# A helical minibinder against the loops of a universal stress protein

How can a small helical protein hold on to a surface made mostly of loops? Loops offer exposed backbone, charges and hydrophobic side chains side by side, and a binder must cover the greasy groups without stranding the polar ones. Our target is a universal stress protein from Hyphomicrobiales, possibly just one domain of it, and our binder has 79 residues. Every structure and binding effect here is computed, and none is measured.

Target: MAGGKRLLCCVNGSAHAVRAVELACRLGPALGLGLTFLVVNHLRSASGFPPIRALQPEEAKEILDTAVRYARTHGIHDVGAEALEAADVAACVLDYARTRDIEHIVVGTGNPPFIGRLLIGSVSEAIVSGAHCPVTVAR

Starting binder: MSREEIRREIERLKRLAEGHGELQRMLDALFEGLQKGGVTPASLEEFRRVFFDAVEETDDDEVYRRVRREVDRFLKRLQ

The predicted pose of the binder on its target:
């Protein structure tokens, strides 16, 4: 069984995701973990209106392809990628991590609120708070 | 508001959200919902909350200043 232990790297299209990818590619091999890159496309809905995705399908694919290319260029061959859709992004990441026995999560800082009091974005904060495995926040 | 007035306002609001495709798609969805009928004050309030959550998630202070007041004003005119 390909039951090798895995590190989950959460990515989006922001500059912060680049640092998460770079760090995951250093940490995974150091910890003896394979990598999985995950993008969760935020799905928003309101009654009487069609649902709206934060990313077009092409955008989500390009985010993952870029991350996988980076990993492969750096000699990482045990790498997977997955795109999911969810109304609650942090809950989706946490549920994925639990059901797949993820041993380590890497997230970026995200986009802190424009008011500027928080060090990390709300999705990354919720992942840190709710994870049952180590989480590294890439700066 | 007439159909044409609504279309002009949606186009104006989309220009304020330039560079933010999700927000522009949500405004297109608002226009489509208004044209098909069945939009209620409750559904507009739900749209308002969802839209402003998306604005806050951009972490773009200029989008927040440009967009929040103008979209809120437009939604209130529809009620």
């Amino acid at each position: 069984m390909a039951g090798g232990k895995r590190l989950l790297c959460c990515v989006n299209g922001s500059a912060h995701a680049v640092r998460a990818v770079e760090l995951a590619c250093r940490l995974g091999p150091a910890l003896g973990l394979g990598l999985t890159f995950l993008v969760v496309n935020h799905l928003r809905s309101a009654s009487g209106f069609p649902p709206i995705r934060a990313l077009q399908p092409e955008e989500a694919k390009e985010i993952l392809d870029t991350a996988v290319r980076y990993a492969r260029t750096h000699g990482i061959h045990d790498v997977g990628a997955e795109a999911l859709e969810a109304a609650d992004v942090a809950a989706c990441v946490l549920d994925y991590a639990r059901t797949r026995d993820i041993e380590h999560i890497v997230v970026g800082t995200g986009n802190p609120p424009f008011i500027g009091r928080l060090l990390i974005g709300s999705v990354s904060e919720a992942i840190v708070s709710g994870a049952h495995c180590p989480v590294t926040v890439a700066r | 508001m007439s159909r044409e007035e609504i279309r002009r306002e949606i186009e104006r609001l989309k220009r304020l959200a330039e560079g933010h495709g999700e927000l522009q798609r949500m405004l297109d969805a608002l226009f489509e919902g208004l044209q098909k009928g069945g939009v209620t004050p409750a559904s507009l309030e739900e749209f308002r909350r969802v839209f402003f959550d998306a604005v806050e998630e951009t972490d773009d202070d200029e989008v927040y200043r440009r967009v929040r007041r103008e979209v809120d004003r437009f939604l209130k005119r529809l009620q």

Each variant makes its swaps in the parent, the best design so far. Residues belong to the binder unless marked as the target's.

## Helix 2 beside the target loop

Q: R25 lies against target I52 and Q56, hydrogen bonding to that glutamine and to the backbone of target R53 and A54. G33 grazes target G48 and F49. Is R25->L + G33->W predicted to bind more weakly than the parent, or more strongly?

A: Far more weakly, most likely. The model cannot place this variant with confidence. Leucine cannot make arginine's hydrogen bonds, and tryptophan may not fit in a glycine's space, but the effects cannot be separated.

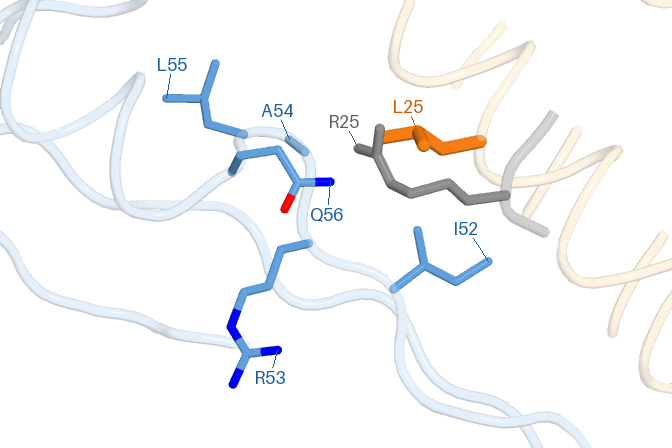
R25->L beside target I52, R53, A54 and Q56, with the old side chain gray, the new one orange and target residues blue. In every panel, a dashed line is a polar contact in that particular model; a bond that most other predictions lack is treated as absent in the text.

Q: Take the same R25, along with D53, which only brushes target R44 from helix 3. Does the model favor R25->L + D53->P?

A: No, predicted binding is about the same. L25 keeps only the contact with target I52, and P53 has no lasting partner. The pose shifts, bringing F51 against target R44 and S45, which may compensate. Since L25 is tolerable here, suspicion for the previous result leans toward W33.

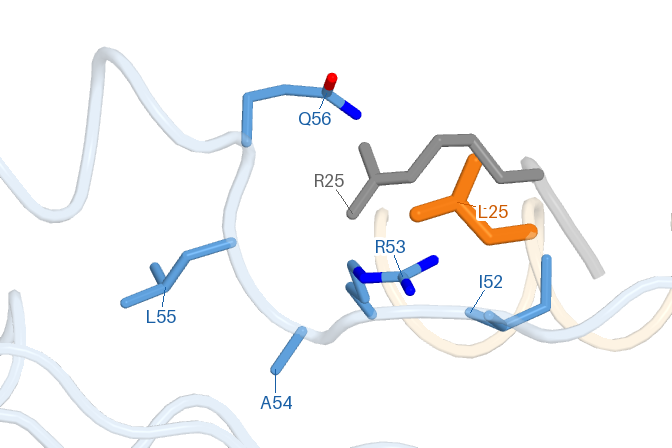
R25->L near target I52, R53, A54 and Q56.

## Helix 3 and the residues beyond it

Q: E46 rests on target A46 and hydrogen bonds to target S47, including its backbone. D61, in helix 4, touches target F114. Has predicted binding improved with E46->V + D61->A?

A: No, it has declined. V46 still meets target A46 but cannot hydrogen bond through its side chain, and A61 hardly reaches the phenylalanine. Either loss could be responsible.

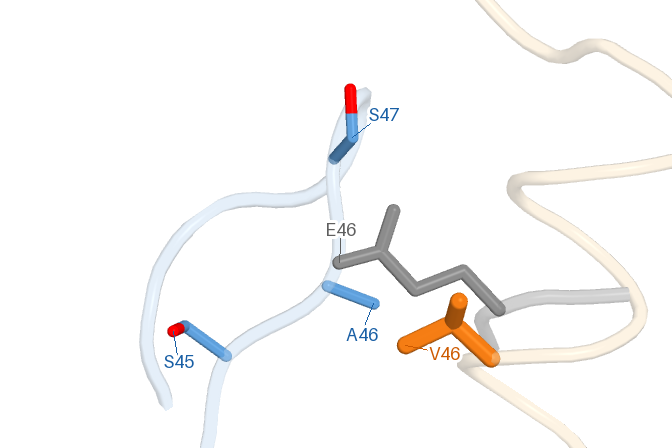
E46->V beside target S45, A46 and S47.

Q: L44 has only a glancing contact with target F49, as loop residue D59 does with target N111. Would L44->A + D59->E be modelled as weaker or stronger?

A: Weaker, most likely. The longer E59 reaches target G110 and hydrogen bonds to the backbone of target N111. However, A44 loses touch with the target, and E22, M26 and A54 stop packing against target R44. Perhaps the leucine supports the helices from within.

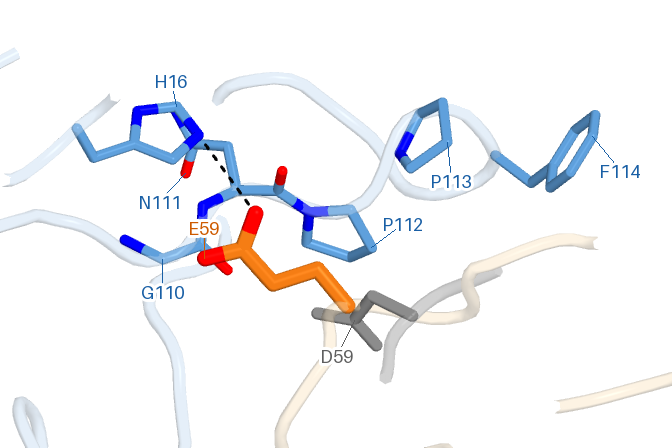
D59->E near target G110, N111 and P112.

Q: Return to E46 and its hydrogen bonds to target S47, and add A54, which sits against target R44. Is E46->L + A54->H expected to bind better?

A: No, worse. H54 hydrogen bonds to the arginine, but L46 retains only its contact with target A46, and the pose moves. Both hydrophobic swaps at 46 accompany a decline, suggesting that this stretch of loop needs a polar partner.

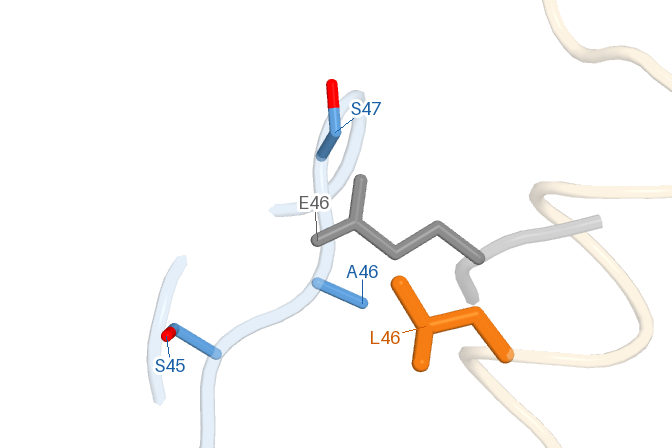
E46->L beside target S45, A46 and S47.

Q: A54 again starts against target R44, while loop residue T58 skims target N111. Does A54->Q + T58->Y improve on the parent's computed binding?

A: No, the two are on a par. Q54 makes a backbone hydrogen bond with target R44, and Y58 remains peripheral. E56 gains a hydrogen bond to target S122 while Y64 leaves target F114, so gains and losses may cancel.

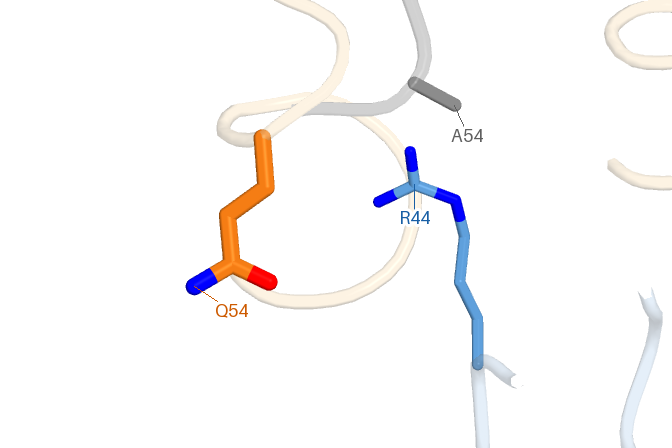
A54->Q near target R44, with the old binder laid onto the new pose.

## Around the target's arginine

Q: E22 packs against target R44 and A54, forming a salt bridge with the arginine. Y64 rests on target F114. Is E22->Q + Y64->F predicted to be weaker or stronger?

A: Probably neither. Q22 keeps only target A54, and F64 loses its steady contact. R25 finds a salt bridge with target E59, which may offset the one that is lost.

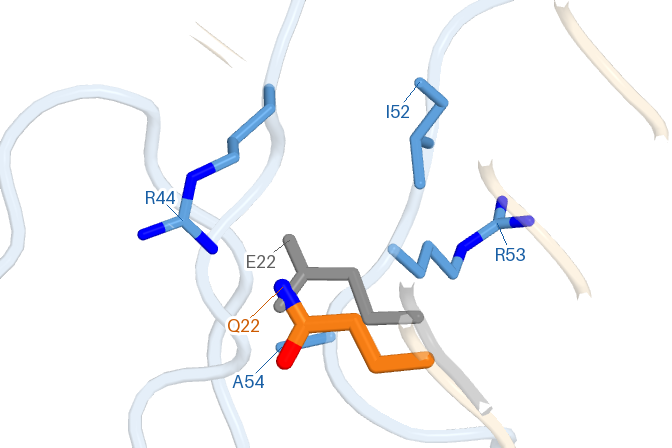
E22->Q among target R44, I52, R53 and A54.

Q: E32 in helix 2 just reaches target P50, and D53 just reaches target R44. Does predicted binding get better with E32->P + D53->E?

A: No, it stays about the same. P32 makes no stable contact, and E53 remains at the arginine's fringe. Proline usually strains a helix, and the contacts do not explain why it is tolerated here.

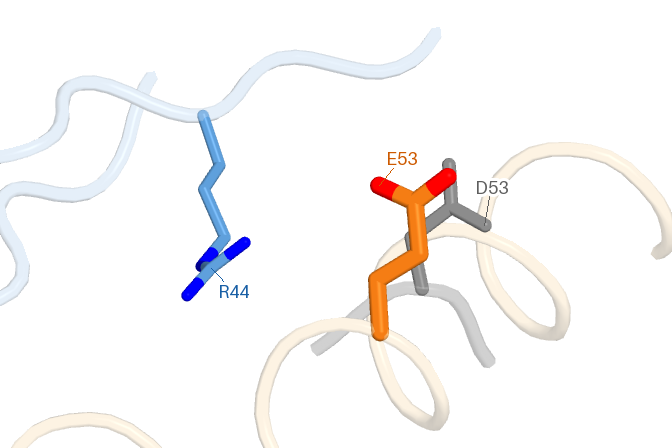
D53->E near target R44.

Q: Consider E22's salt bridge to target R44 once more, together with D61 on target F114. Is an improvement in binding computed for E22->I + D61->E?

A: No, it is level with the parent. I22 touches target A54 alone, and E61 maintains the contact with target F114. Position 22 seems able to do without its negative charge.

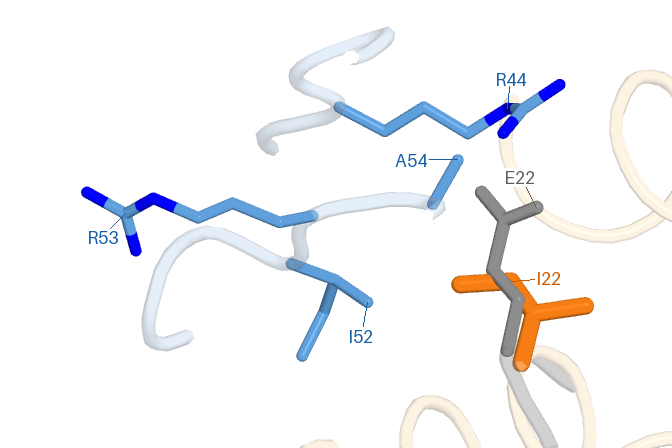
E22->I among target R44, I52, R53 and A54.

## Helix 3 along the target loop

Q: S43, in helix 3, lies against target S47, and T58 is at the edge of target N111. Would S43->M + T58->V be expected to weaken binding or strengthen it?

A: Strengthen it, most likely, and this variant becomes the parent. M43 spans target S47 and G48, while V58 has no regular contact. D53 now forms a salt bridge with target R44, and E32 settles on target P50. Flexible methionine plausibly covers more loop than serine can, though neither swap is tested alone.

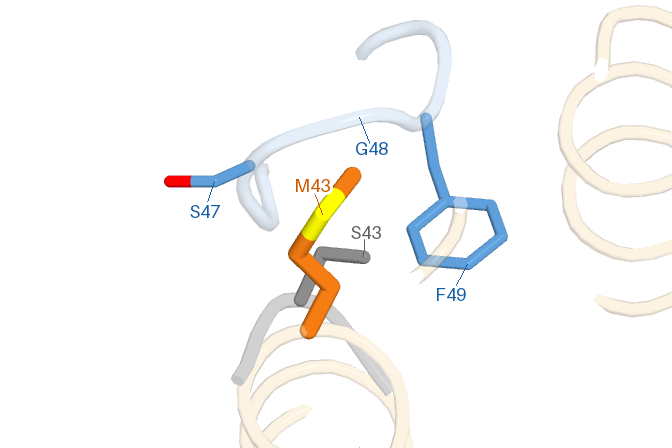
S43->M beside target S47, G48 and F49.

Q: With M43 across target S47 and G48, and A54 against target R44, is M43->L + A54->S predicted to bind better?

A: No, far worse. L43 contacts target G48 and F49 instead, and S54 hydrogen bonds to the arginine. Meanwhile V39 leaves target F49, R25 leaves target I52, and E46 loses a hydrogen bond to target S47. Branched leucine may seat the loop differently, although the serine could also contribute.

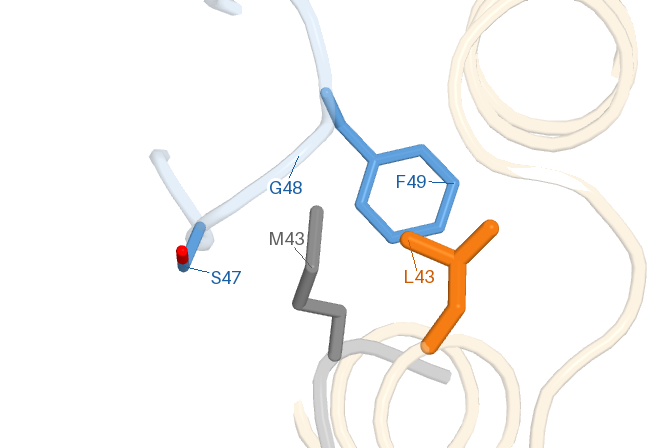
M43->L beside target S47, G48 and F49.

Q: F47 packs against target F49, and D53 pairs with target R44. Has modelled binding improved with F47->K + D53->Q?

A: No, it has declined sharply, and no reliable pose emerges. Lysine puts a charge where aromatic rings meet, and glutamine cannot form a salt bridge. Position 53 accepts even proline in the starting design, so the lysine is the likelier cause.

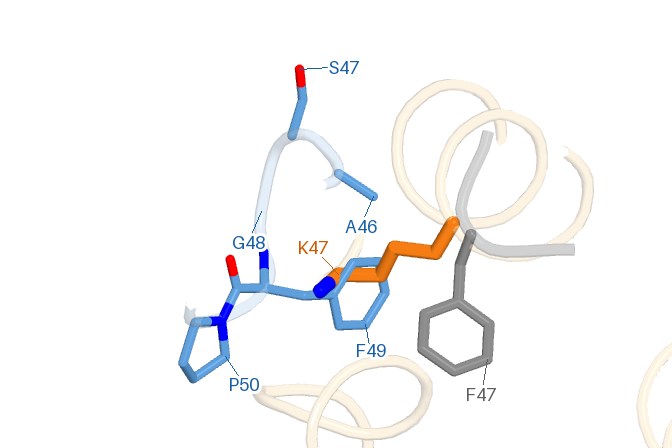
F47->K near target G48, F49 and P50, with the variant laid onto the earlier design's pose.

Q: L34, in helix 2, lightly touches target F49, and A54 abuts target R44. Is L34->Y + A54->E predicted to be weaker or stronger?

A: Much weaker, most likely. A glutamate near an arginine sounds attractive, yet neither new residue holds a target contact. M43 and E46 also lose their grip on target S47, so the larger side chains may disturb how the helices sit.

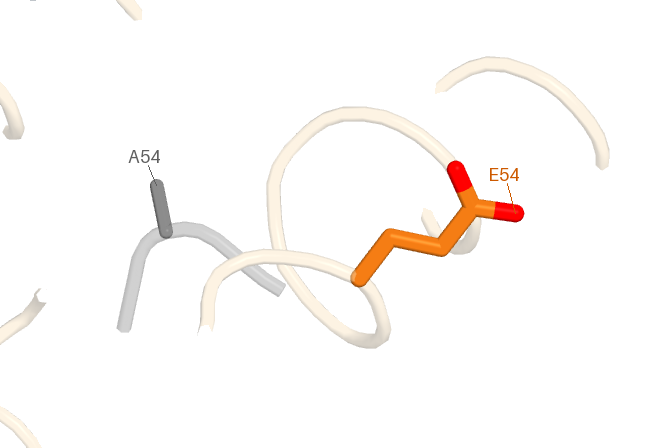
A54->E, with the old binder laid onto the new pose and no target residue close enough to be drawn.

## Charges and rings on helices 2 and 3

Q: E22 has its salt bridge to target R44 and touches target A54, while E32 lies on target P50. Does the model predict better binding for E22->R + E32->D?

A: No, much worse. R22 still touches the alanine but brings its positive charge close to target R44, and the shorter D32 loses the proline. Neutral residues at 22 are tolerated, as is lacking the contact at 32, so repulsion is the probable explanation.

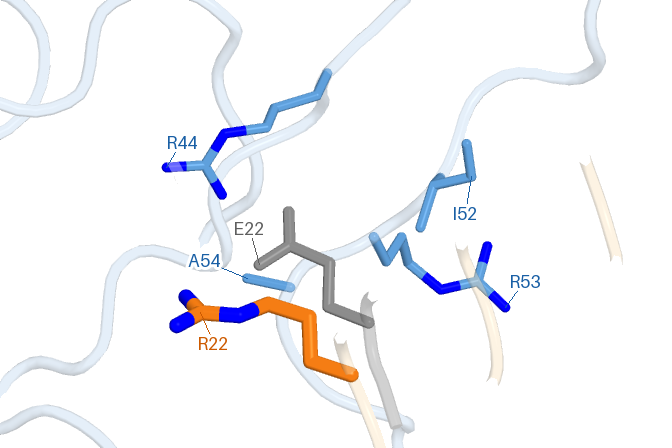
E22->R among target R44, I52, R53 and A54.

Q: A29 fits against target P50 and I52, and L30 against target F49. Does A29->W + L30->Y improve predicted binding?

A: No, it falls steeply. W29 touches target F49, P50 and I52, and Y30 stays on the phenylalanine. But M43 loses target S47, and E46 loses its hydrogen bond to that residue's backbone. The added bulk may push the loop out of place.

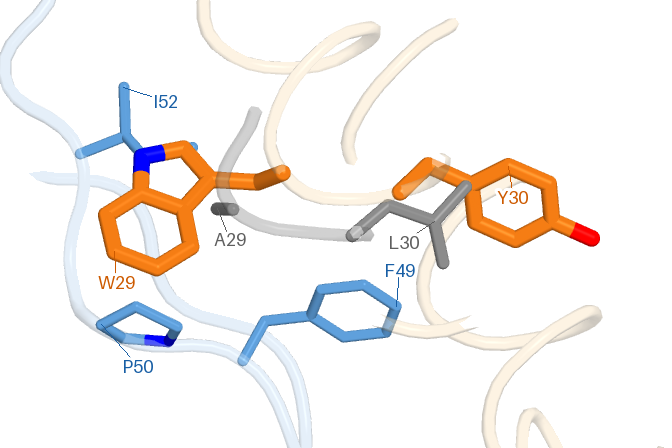
A29->W + L30->Y against target F49, P50 and I52.

Q: D53 is salt-bridged to target R44, while E56 has no consistent partner. Would D53->E + E56->R be computed as weaker or stronger?

A: Probably neither. E53 only brushes the arginine, and R56 finds no partner. E22 packs against target R44 again and D61 against target F114, perhaps making up for the salt bridge.

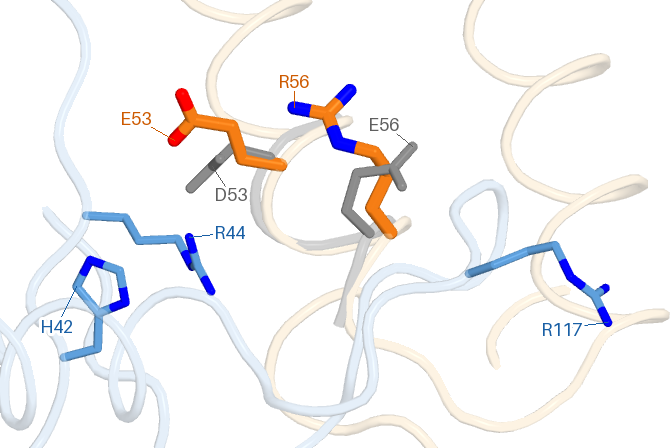
D53->E + E56->R near target H42, R44 and R117.

Q: M26 lies against target R44 and I52, and D61 has no steady contact in this parent. Is M26->F + D61->E expected to bind better?

A: Yes, better, and it becomes the parent. F26 keeps the methionine's partners, E61 reaches target F114, and V50 adds target S45 and A46. A flat ring may suit both the arginine's planar tip and the isoleucine. D61->E brings no gain in its earlier pairing, which points toward F26 without proving it.

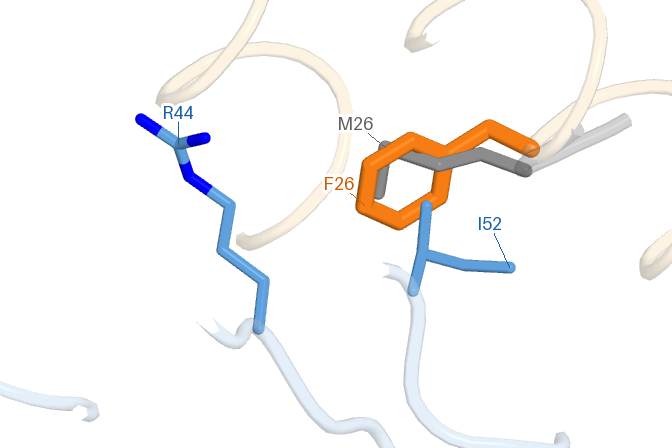
M26->F against target R44 and I52.

Q: L16, in helix 1, has no stable contact with the target, while F47 meets target F49. Has predicted binding improved with L16->I + F47->W?

A: Yes, it has, and both swaps are kept. I16 stays off the interface, W47 packs against target F49, and M43 now joins it there. The broader ring probably encloses the phenylalanine more fully, though an indirect effect of I16 remains possible.

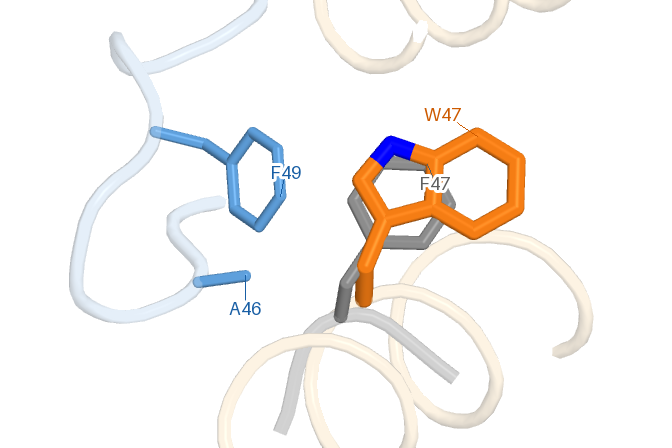
F47->W near target A46 and F49.

## What the target wants

The best design carries L16->I + M26->F + S43->M + F47->W + T58->V + D61->E. It is predicted to bind far better than the start, with a confidently modelled interface.

Final binder: MSREEIRREIERLKRIAEGHGELQRFLDALFEGLQKGGVTPAMLEEWRRVFFDAVEEVDDEEVYRRVRREVDRFLKRLQ

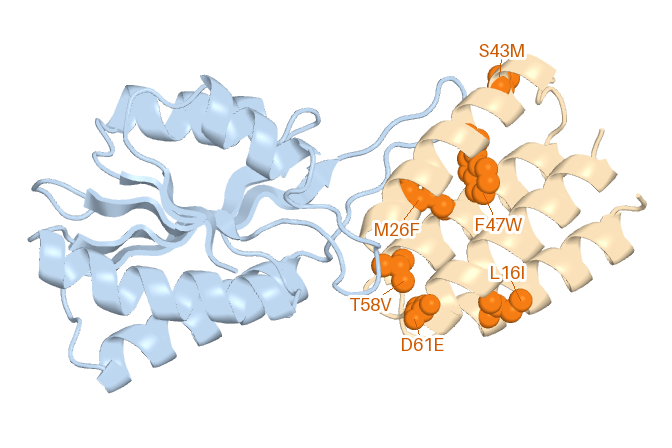
The final complex, with the target pale blue, the binder pale orange and the side chains that differ from the start as orange spheres.

The predictions favor a hydrophobic pocket for target F49, built from L30, V39, a flexible methionine at 43 and a large aromatic at 47. Next to it, they favor a hydrogen-bonding side chain at 46, where glutamate holds target S47.

Target R44 is best served by a ring at 26, which also covers target I52, with V50 and a small A54 alongside. E22, D53 and E57 supply salt bridges, although those from 22 and 53 each appear dispensable. At the edges, A29 fits against target P50, R25 binds the loop around target R53, and E61 and Y64 cover target F114.

Since the swaps come in pairs, the warnings are inferences. The predictions argue against positive charge at 22 or 47, hydrophobic side chains at 46, and added bulk at 29 and 30 together or at 33. They also discourage gaining a local contact at the cost of the hydrogen bonds to target S47.